The target was a PTS EIIA type-1 domain-containing protein from Gammaproteobacteria.

Target sequence: MFSPFSLLHWHTSLDPQLKLRIRSPVDAFSHNRMASPEPLMASGLSGDGLWLELRGTTLYSPFTALFSRSNHTGQHLQFIHSSGLKLVLDFPLYCRDKHGVGFHWLVSEQAQVQAGQALLHYDKALLSKPGLSFGLFLRIAPHSKIQSIHCRAGYHQALQDDLLAIQLVSA

Starting binder sequence: MSDDDDDDDDFFDSPLYQRMYDKLLRHLKRNPNDPGNVDFAKFTPEERRVAKRFFKKQGNPRLLAALKKLD

Structure prediction before any mutation:
Amino acid sequence: MFSPFSLLHWHTSLDPQLKLRIRSPVDAFSHNRMASPEPLMASGLSGDGLWLELRGTTLYSPFTALFSRSNHTGQHLQFIHSSGLKLVLDFPLYCRDKHGVGFHWLVSEQAQVQAGQALLHYDKALLSKPGLSFGLFLRIAPHSKIQSIHCRAGYHQALQDDLLAIQLVSA
Amino acid sequence: MSDDDDDDDDFFDSPLYQRMYDKLLRHLKRNPNDPGNVDFAKFTPEERRVAKRFFKKQGNPRLLAALKKLD
Repeated sequence: MFSPFSLLHWHTSLDPQLKLRIRSPVDAFSHNRMASPEPLMASGLSGDGLWLELRGTTLYSPFTALFSRSNHTGQHLQFIHSSGLKLVLDFPLYCRDKHGVGFHWLVSEQAQVQAGQALLHYDKALLSKPGLSFGLFLRIAPHSKIQSIHCRAGYHQALQDDLLAIQLVSA
Repeated sequence: MSDDDDDDDDFFDSPLYQRMYDKLLRHLKRNPNDPGNVDFAKFTPEERRVAKRFFKKQGNPRLLAALKKLD
């Protein structure tokens, strides 16, 4: 059998002893991946991630990183920290119907970005599709040093609330 | 812009990507309780190459490894 367990664990509050924290890049409600309207995201084929149901207008970098994005509809974003930690975000594929309209980028397609830097203003009203959740699929790229990823359920204010706490394997 | 960035633009708009993506959707519809057990032998070699790019970008190393076994 080839069906690995998810590394994600859901909590109402994060254990303060877990020191490796990632703040939310957006104003959003966090959900299990099953809340995504995209079948490949909901199923886990797109990775071991979570769904962020978007509220605000702005996406920020949660940490100092090498940022890159693919220049296509449905925007695919990567944040690489100097430690090698990689955060990956995807807007829904249905955003491709807008051919980039509704995304107002503040940075180039590849850029060194600072923690808290605003990167994107998105137009939820323009990008939303009736009857479908508008959000981001968020995951940490697989890494052998990661034992578990602890997610806080509920609403997150961008840059203010810790979305994730990462537990590393014992050295 | 690198050649890899140009490939990303073509990757998401190509008929080949759409065929590969549709095969994944049909798999999920037919196998709702076993989504990770994709029969890649039913994909063409070109579709498998596109699928490798997809799972590498999305971060699914188990399906990427399964694809590489058919090389």

Every structure and effect described here was predicted by computation rather than measured.

## Candidate 1: M1Q+L63N

With M1Q+L63N in place, the binder was predicted to fall far short of the starting design. Binder Met1 had made no steady contact, whereas Leu63, in helix 4, had rested against target Leu45. The variant had no reliable pose, so the loss of this hydrophobic pairing to a polar asparagine was only a plausible explanation.

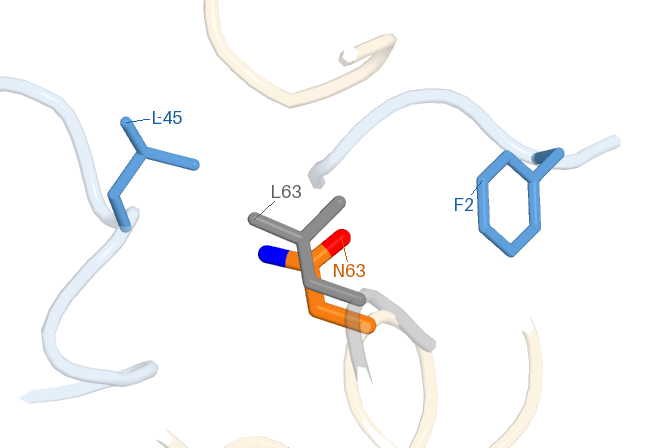
L63N near target Phe2 and Leu45, with the old side chain gray, the new one orange and target residues blue. The close-ups each come from a single predicted structure, whose polar contacts are dashed; the text goes by what most predictions agree on, which may be fewer bonds.

## Candidate 2: D5E

D5E, in the binder's acidic N-terminal loop, had a neutral influence on predicted binding and was not kept. It lengthened the side chain while preserving the charge, and neither residue held a steady contact with the target.

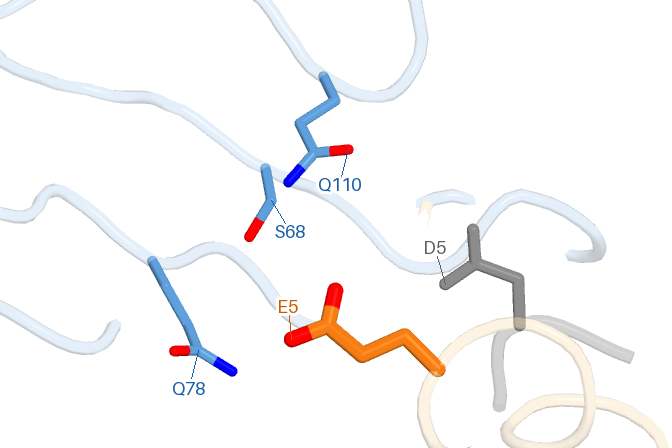
D5E with target Ser68, Gln78 and Gln110.

## Candidate 3: L28Y+F54Y

The modeled complex suggested that L28Y+F54Y greatly loosened binding. In binder helix 2, Leu28 had nestled among target Pro39, Leu40, Ser43 and Leu45; Tyr28 retained only Ser43. In helix 3, Tyr54 kept phenylalanine's contact with target Leu40 and added a hydrogen bond to Ser46. Binder Tyr21 and Leu25 also lost packing, suggesting that the added bulk disturbed a close hydrophobic fit.

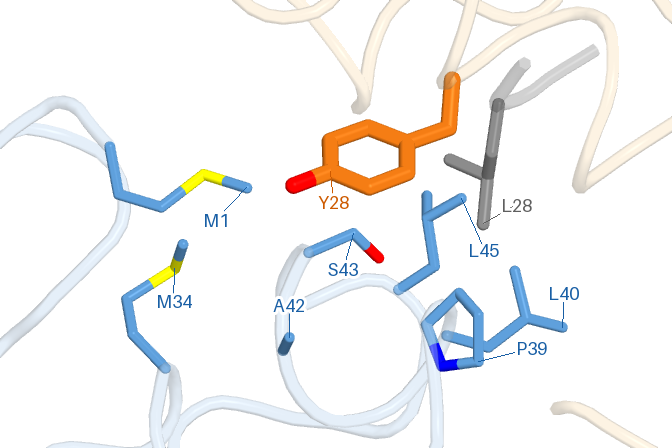
L28Y with target Pro39, Leu40, Ser43 and Leu45.

## Candidate 4: P35N+Q58Y

The P35N+Q58Y variant was expected to bind far less strongly. Binder loop residue Pro35 had only grazed target Ser43 and Leu45, while Gln58, in helix 3, had lain against Ser46 and hydrogen-bonded to Arg139. No dependable pose emerged. Crowding by tyrosine and a loop loosened by the loss of proline were both possible causes.

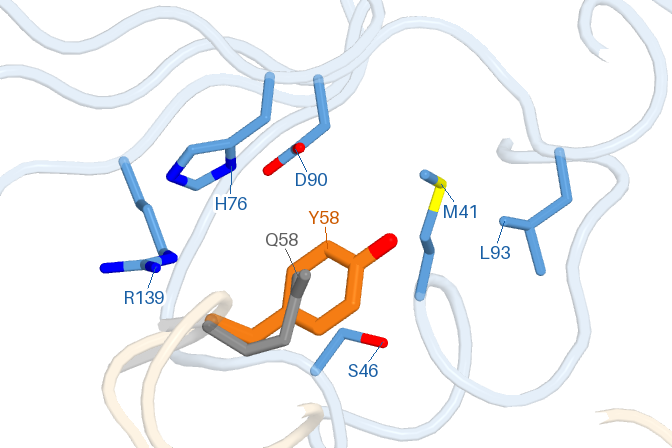
Q58Y with target Ser46, His76, Asp90 and Arg139.

## Candidate 5: L25V+F55P

The L25V+F55P edits sharply reduced predicted affinity. Binder Leu25 had covered target Pro39 and Leu40, and Phe55 had met Leu45. The variant could not be placed with confidence. Valine has a shorter reach and proline interrupts helical hydrogen bonding, so either might have undermined this hydrophobic face.

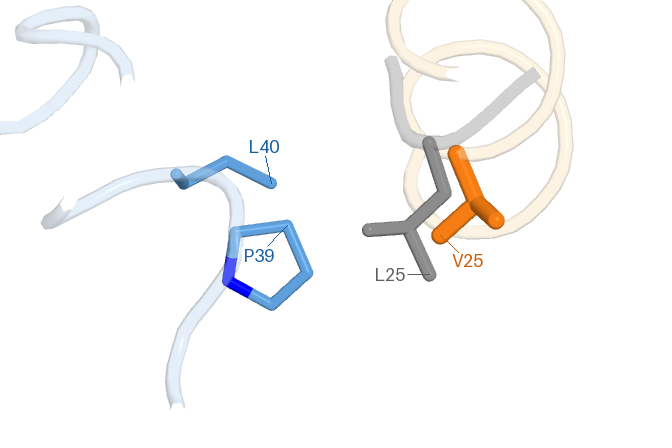
L25V laid onto the earlier design's pose, with target Pro39 and Leu40.

## Candidate 6: D9S+N60M

With D9S+N60M in place, the modeled binder underperformed the best design so far, still the starting one. In binder helix 1, Asp9 had brushed target Asn71 and His72; Ser9 hydrogen-bonded to His99. Binder loop residue Asn60 had bonded to the target's Leu45 backbone, which methionine's side chain could not do, and Met60 leaned on Ser46 instead. The pose shifted, and new contacts apparently failed to offset the packing that binder Leu24, Leu25 and Phe55 lost on target Leu40 and Leu45.

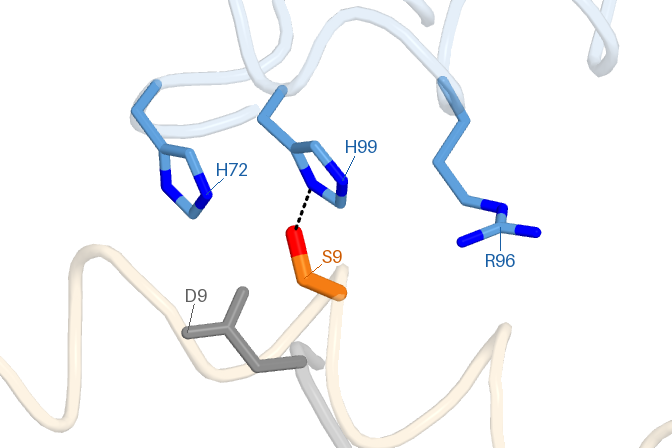
D9S with target His72, Arg96 and His99, the old binder laid onto the new pose.

## Candidate 7: L28Y+R62W

L28Y+R62W strongly disfavored binding in the prediction and left no trustworthy pose. It removed both binder Leu28's fit around target Leu40 and Arg62's contact, from helix 4, with target Phe2. The recurrence of L28Y cast suspicion on tyrosine there, although it was never tested alone.

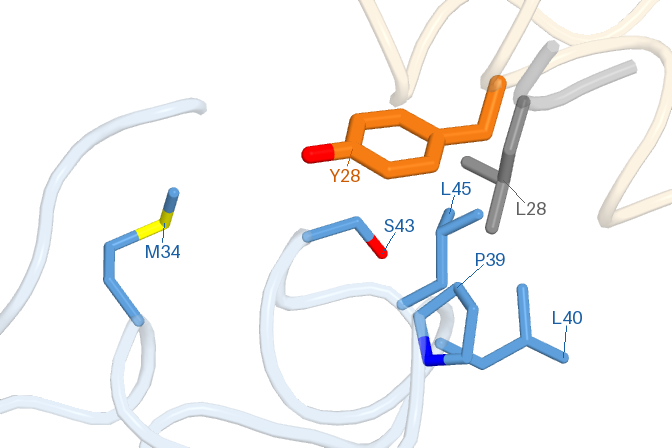
L28Y with target Met34, Pro39, Leu40, Ser43 and Leu45.

## Candidate 8: L24Y+Q58F

The modeling suggested that L24Y+Q58F loosened binding greatly. Aromatic rings replaced binder Leu24, which had touched target Leu40, and Gln58, beside target Ser46 and Arg139. No convincing pose was found. As in candidate 4, position 58 may have lacked room for a ring, but Tyr24 could also have been responsible.

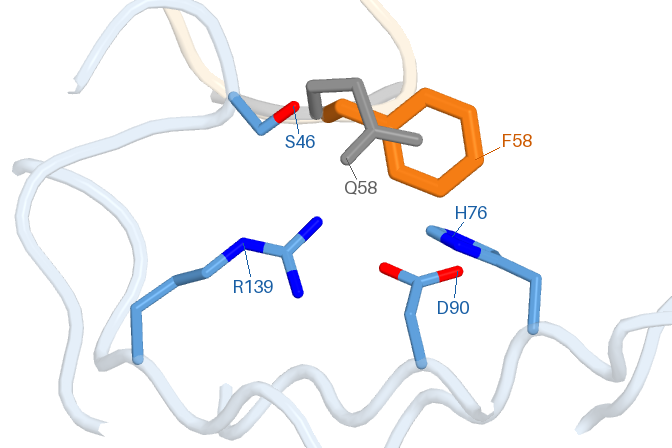
Q58F laid onto the earlier design's pose, with target Ser46, His76, Asp90 and Arg139.

## Candidate 9: G36Q

The G36Q variant probably bound more strongly, according to the prediction, and became the best design so far. In the loop after binder helix 2, Gly36 had scarcely reached target Leu45. Gln36 formed a hydrogen bond to the backbone of target Gly44, suggesting that its amide suited this edge of the hydrophobic patch. Farther away, binder Asp9 and Asp13 gained hydrogen bonds to target Asn71 and His72, respectively.

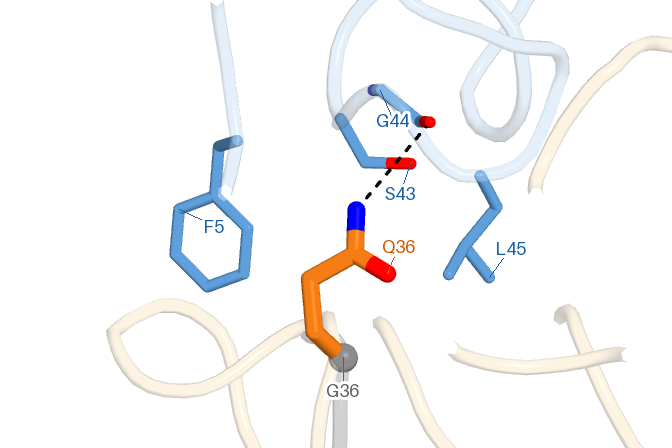
G36Q with target Ser43, Gly44 and Leu45.

## Candidate 10: Y17F+G59E

The Y17F+G59E edits enhanced predicted affinity and were carried forward with G36Q. Neither residue at position 17, in binder helix 2, touched the target steadily. Binder loop residue Gly59 had only skimmed target Gly47 and Pro142, whereas Glu59 lay against Lys86 and Ala141 and formed a salt bridge with Lys86. Charge pairing was the likelier explanation, though neither edit was isolated and contacts around target His72 also changed.

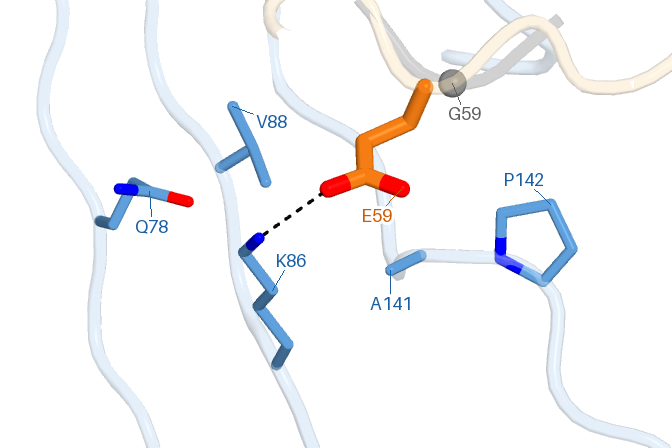
G59E with target Gln78, Lys86, Val88, Ala141 and Pro142.

## Candidate 11: F12Q+D13E

With F12Q+D13E in place, the binder was predicted to roughly match the best design so far, and the edits were not kept. In binder helix 1, Phe12's packing on target Leu93 and Arg96 gave way to a backbone hydrogen bond from Gln12 to Arg96. Glu13 lost the salt bridge that Asp13 had made with that arginine, and binder Asp9 lost hold of target His72. The contacts did not explain why these losses cost so little.

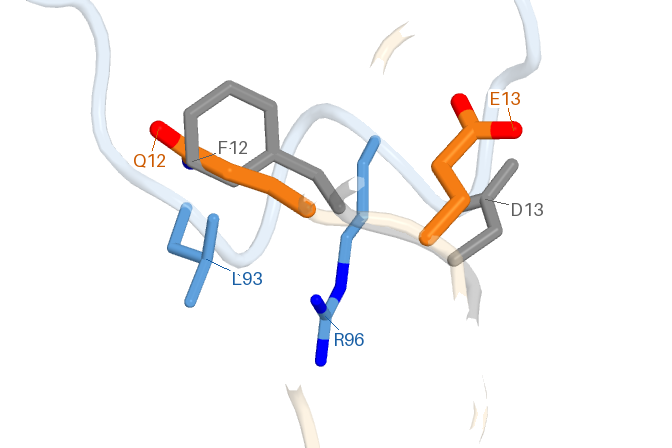
F12Q+D13E with target Leu93 and Arg96.

## Candidate 12: D6T+Q58A

D6T+Q58A favored binding in the model, and both edits joined the best design so far. Binder position 6 stayed free of steady contacts. Ala58 gave up glutamine's side-chain hydrogen bonds to target Ser46, Asp90 and Arg139, but kept the packing on Ser46 and its own backbone bond to Arg139. A small, helix-favoring residue may have fitted more easily, consistent with the earlier aromatic variants. Binder Asp7 also gained contacts with target Ser70 and Asn71, so the credit remained uncertain.

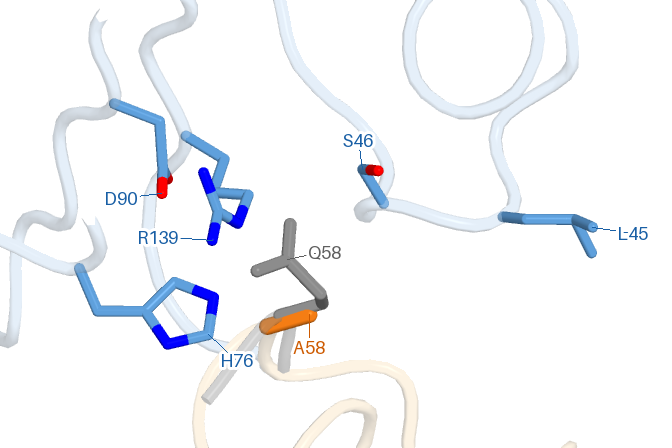
Q58A with target Leu45, Ser46, His76, Asp90 and Arg139.

## Candidate 13: D9P+Q18Y

The modeled complex suggested that D9P+Q18Y loosened binding relative to candidate 12. Binder Asp9 had by then been hydrogen-bonding along target Ser70 to Thr73 and forming a salt bridge with Arg96. Pro9, lacking both charge and a backbone NH, merely rested on His72, and binder Asp7 lost its contacts too. In helix 2, Tyr18 grazed target Arg96, where Gln18 had made no steady contact. The lost polar network seemed the likelier cause.

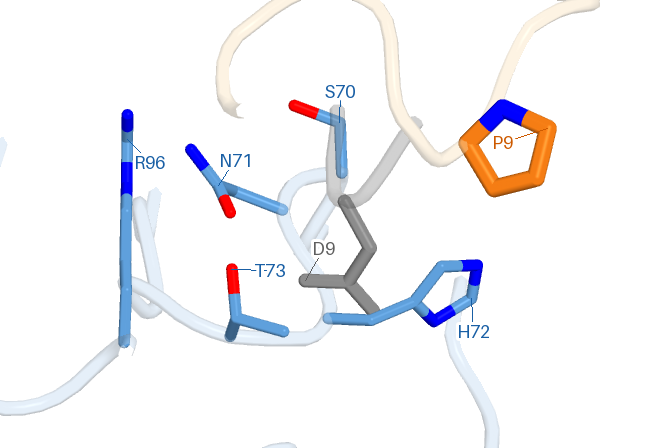
D9P with target Ser70, Asn71, His72, Thr73 and Arg96.

## Candidate 14: D5N+D7N

The D5N+D7N variant was expected to bind about as strongly as the best design so far and was not adopted. Binder position 5 again made no steady contact. Asn7 lost aspartate's contacts with target Ser70 and Asn71, but also removed a negative charge near target Glu109. These effects may have canceled, or both may have been minor.

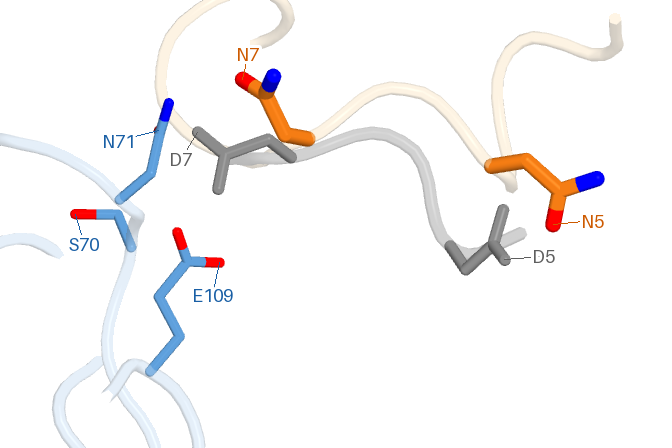
D5N+D7N with target Ser70, Asn71 and Glu109.

## Candidate 15: D9P+E59G

The D9P+E59G edits reduced predicted affinity. Binder Pro9 only brushed target Asn71 and His72, while the return to Gly59 removed the salt bridge to target Lys86. Binder Phe12 and Gln18 gained hydrogen bonds to target Arg96, though Phe12 lost packing. The result was consistent with useful roles for both acidic residues, without separating them.

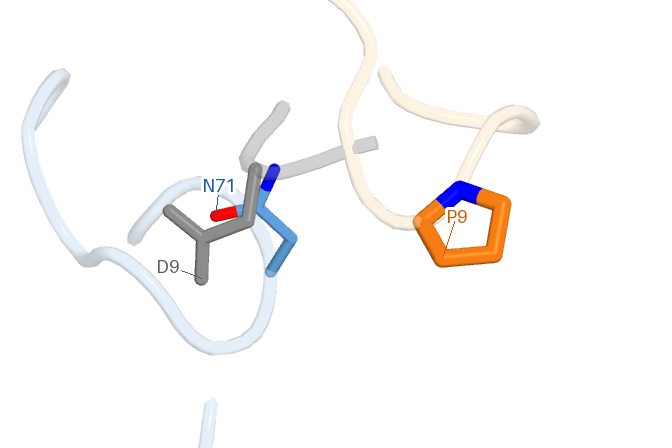
D9P with target Asn71, the old binder laid onto the new pose.

## Candidate 16: F12Y

With F12Y in place, the binder appeared in the model to match the best design so far, and the edit was left out. Like Phe12, binder Tyr12 lay against target Gln75, Leu93 and Arg96. It lost contact with His76, which gained a hydrogen bond from the binder's Lys57 backbone. Together with candidate 11, this suggested a tolerant position.

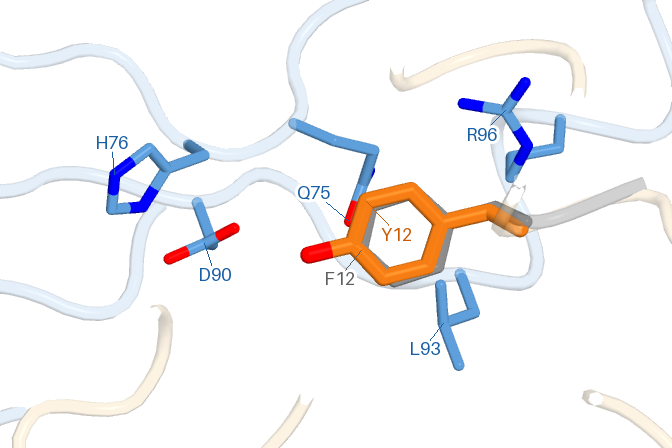
F12Y with target Gln75, His76, Leu93 and Arg96.

## The final design

Candidate 12 was the best overall, carrying D6T+Y17F+G36Q+Q58A+G59E. It was predicted to bind far better than the starting design, with a confidently modeled interface.

Final binder sequence: MSDDDTDDDDFFDSPLFQRMYDKLLRHLKRNPNDPQNVDFAKFTPEERRVAKRFFKKAENPRLLAALKKLD

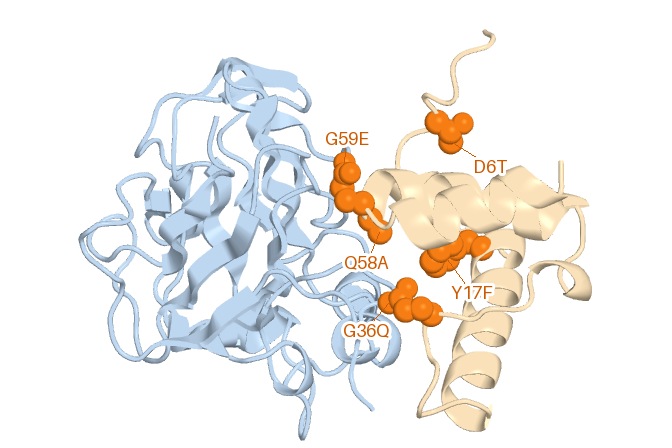
The final complex, with the target pale blue, the binder pale orange and side chains that differ from the start as orange spheres.

The predictions favored a close hydrophobic fit over target Pro39, Leu40 and Leu45, supplied by binder Tyr21, Leu24, Leu25, Leu28, Phe54, Phe55 and Leu63. Around it, they favored polar residues with specific partners: binder Gln36 and Asn60 for the target backbone at Gly44 and Leu45, Glu59 for target Lys86, and Asp9 for target Arg96 and the Ser70 to Thr73 loop. At binder position 58, alanine sufficed, with the backbone bonding to target Arg139. Positions 5, 7, 12 and 13 tolerated the edits tried.

The predictions disfavored variants with aromatic rings at binder positions 24, 28 or 58, proline at 9 or 55, or replacements for Leu25, Asn60 or Leu63. Each of these came with a second edit, so they marked changes to treat cautiously rather than individually established causes.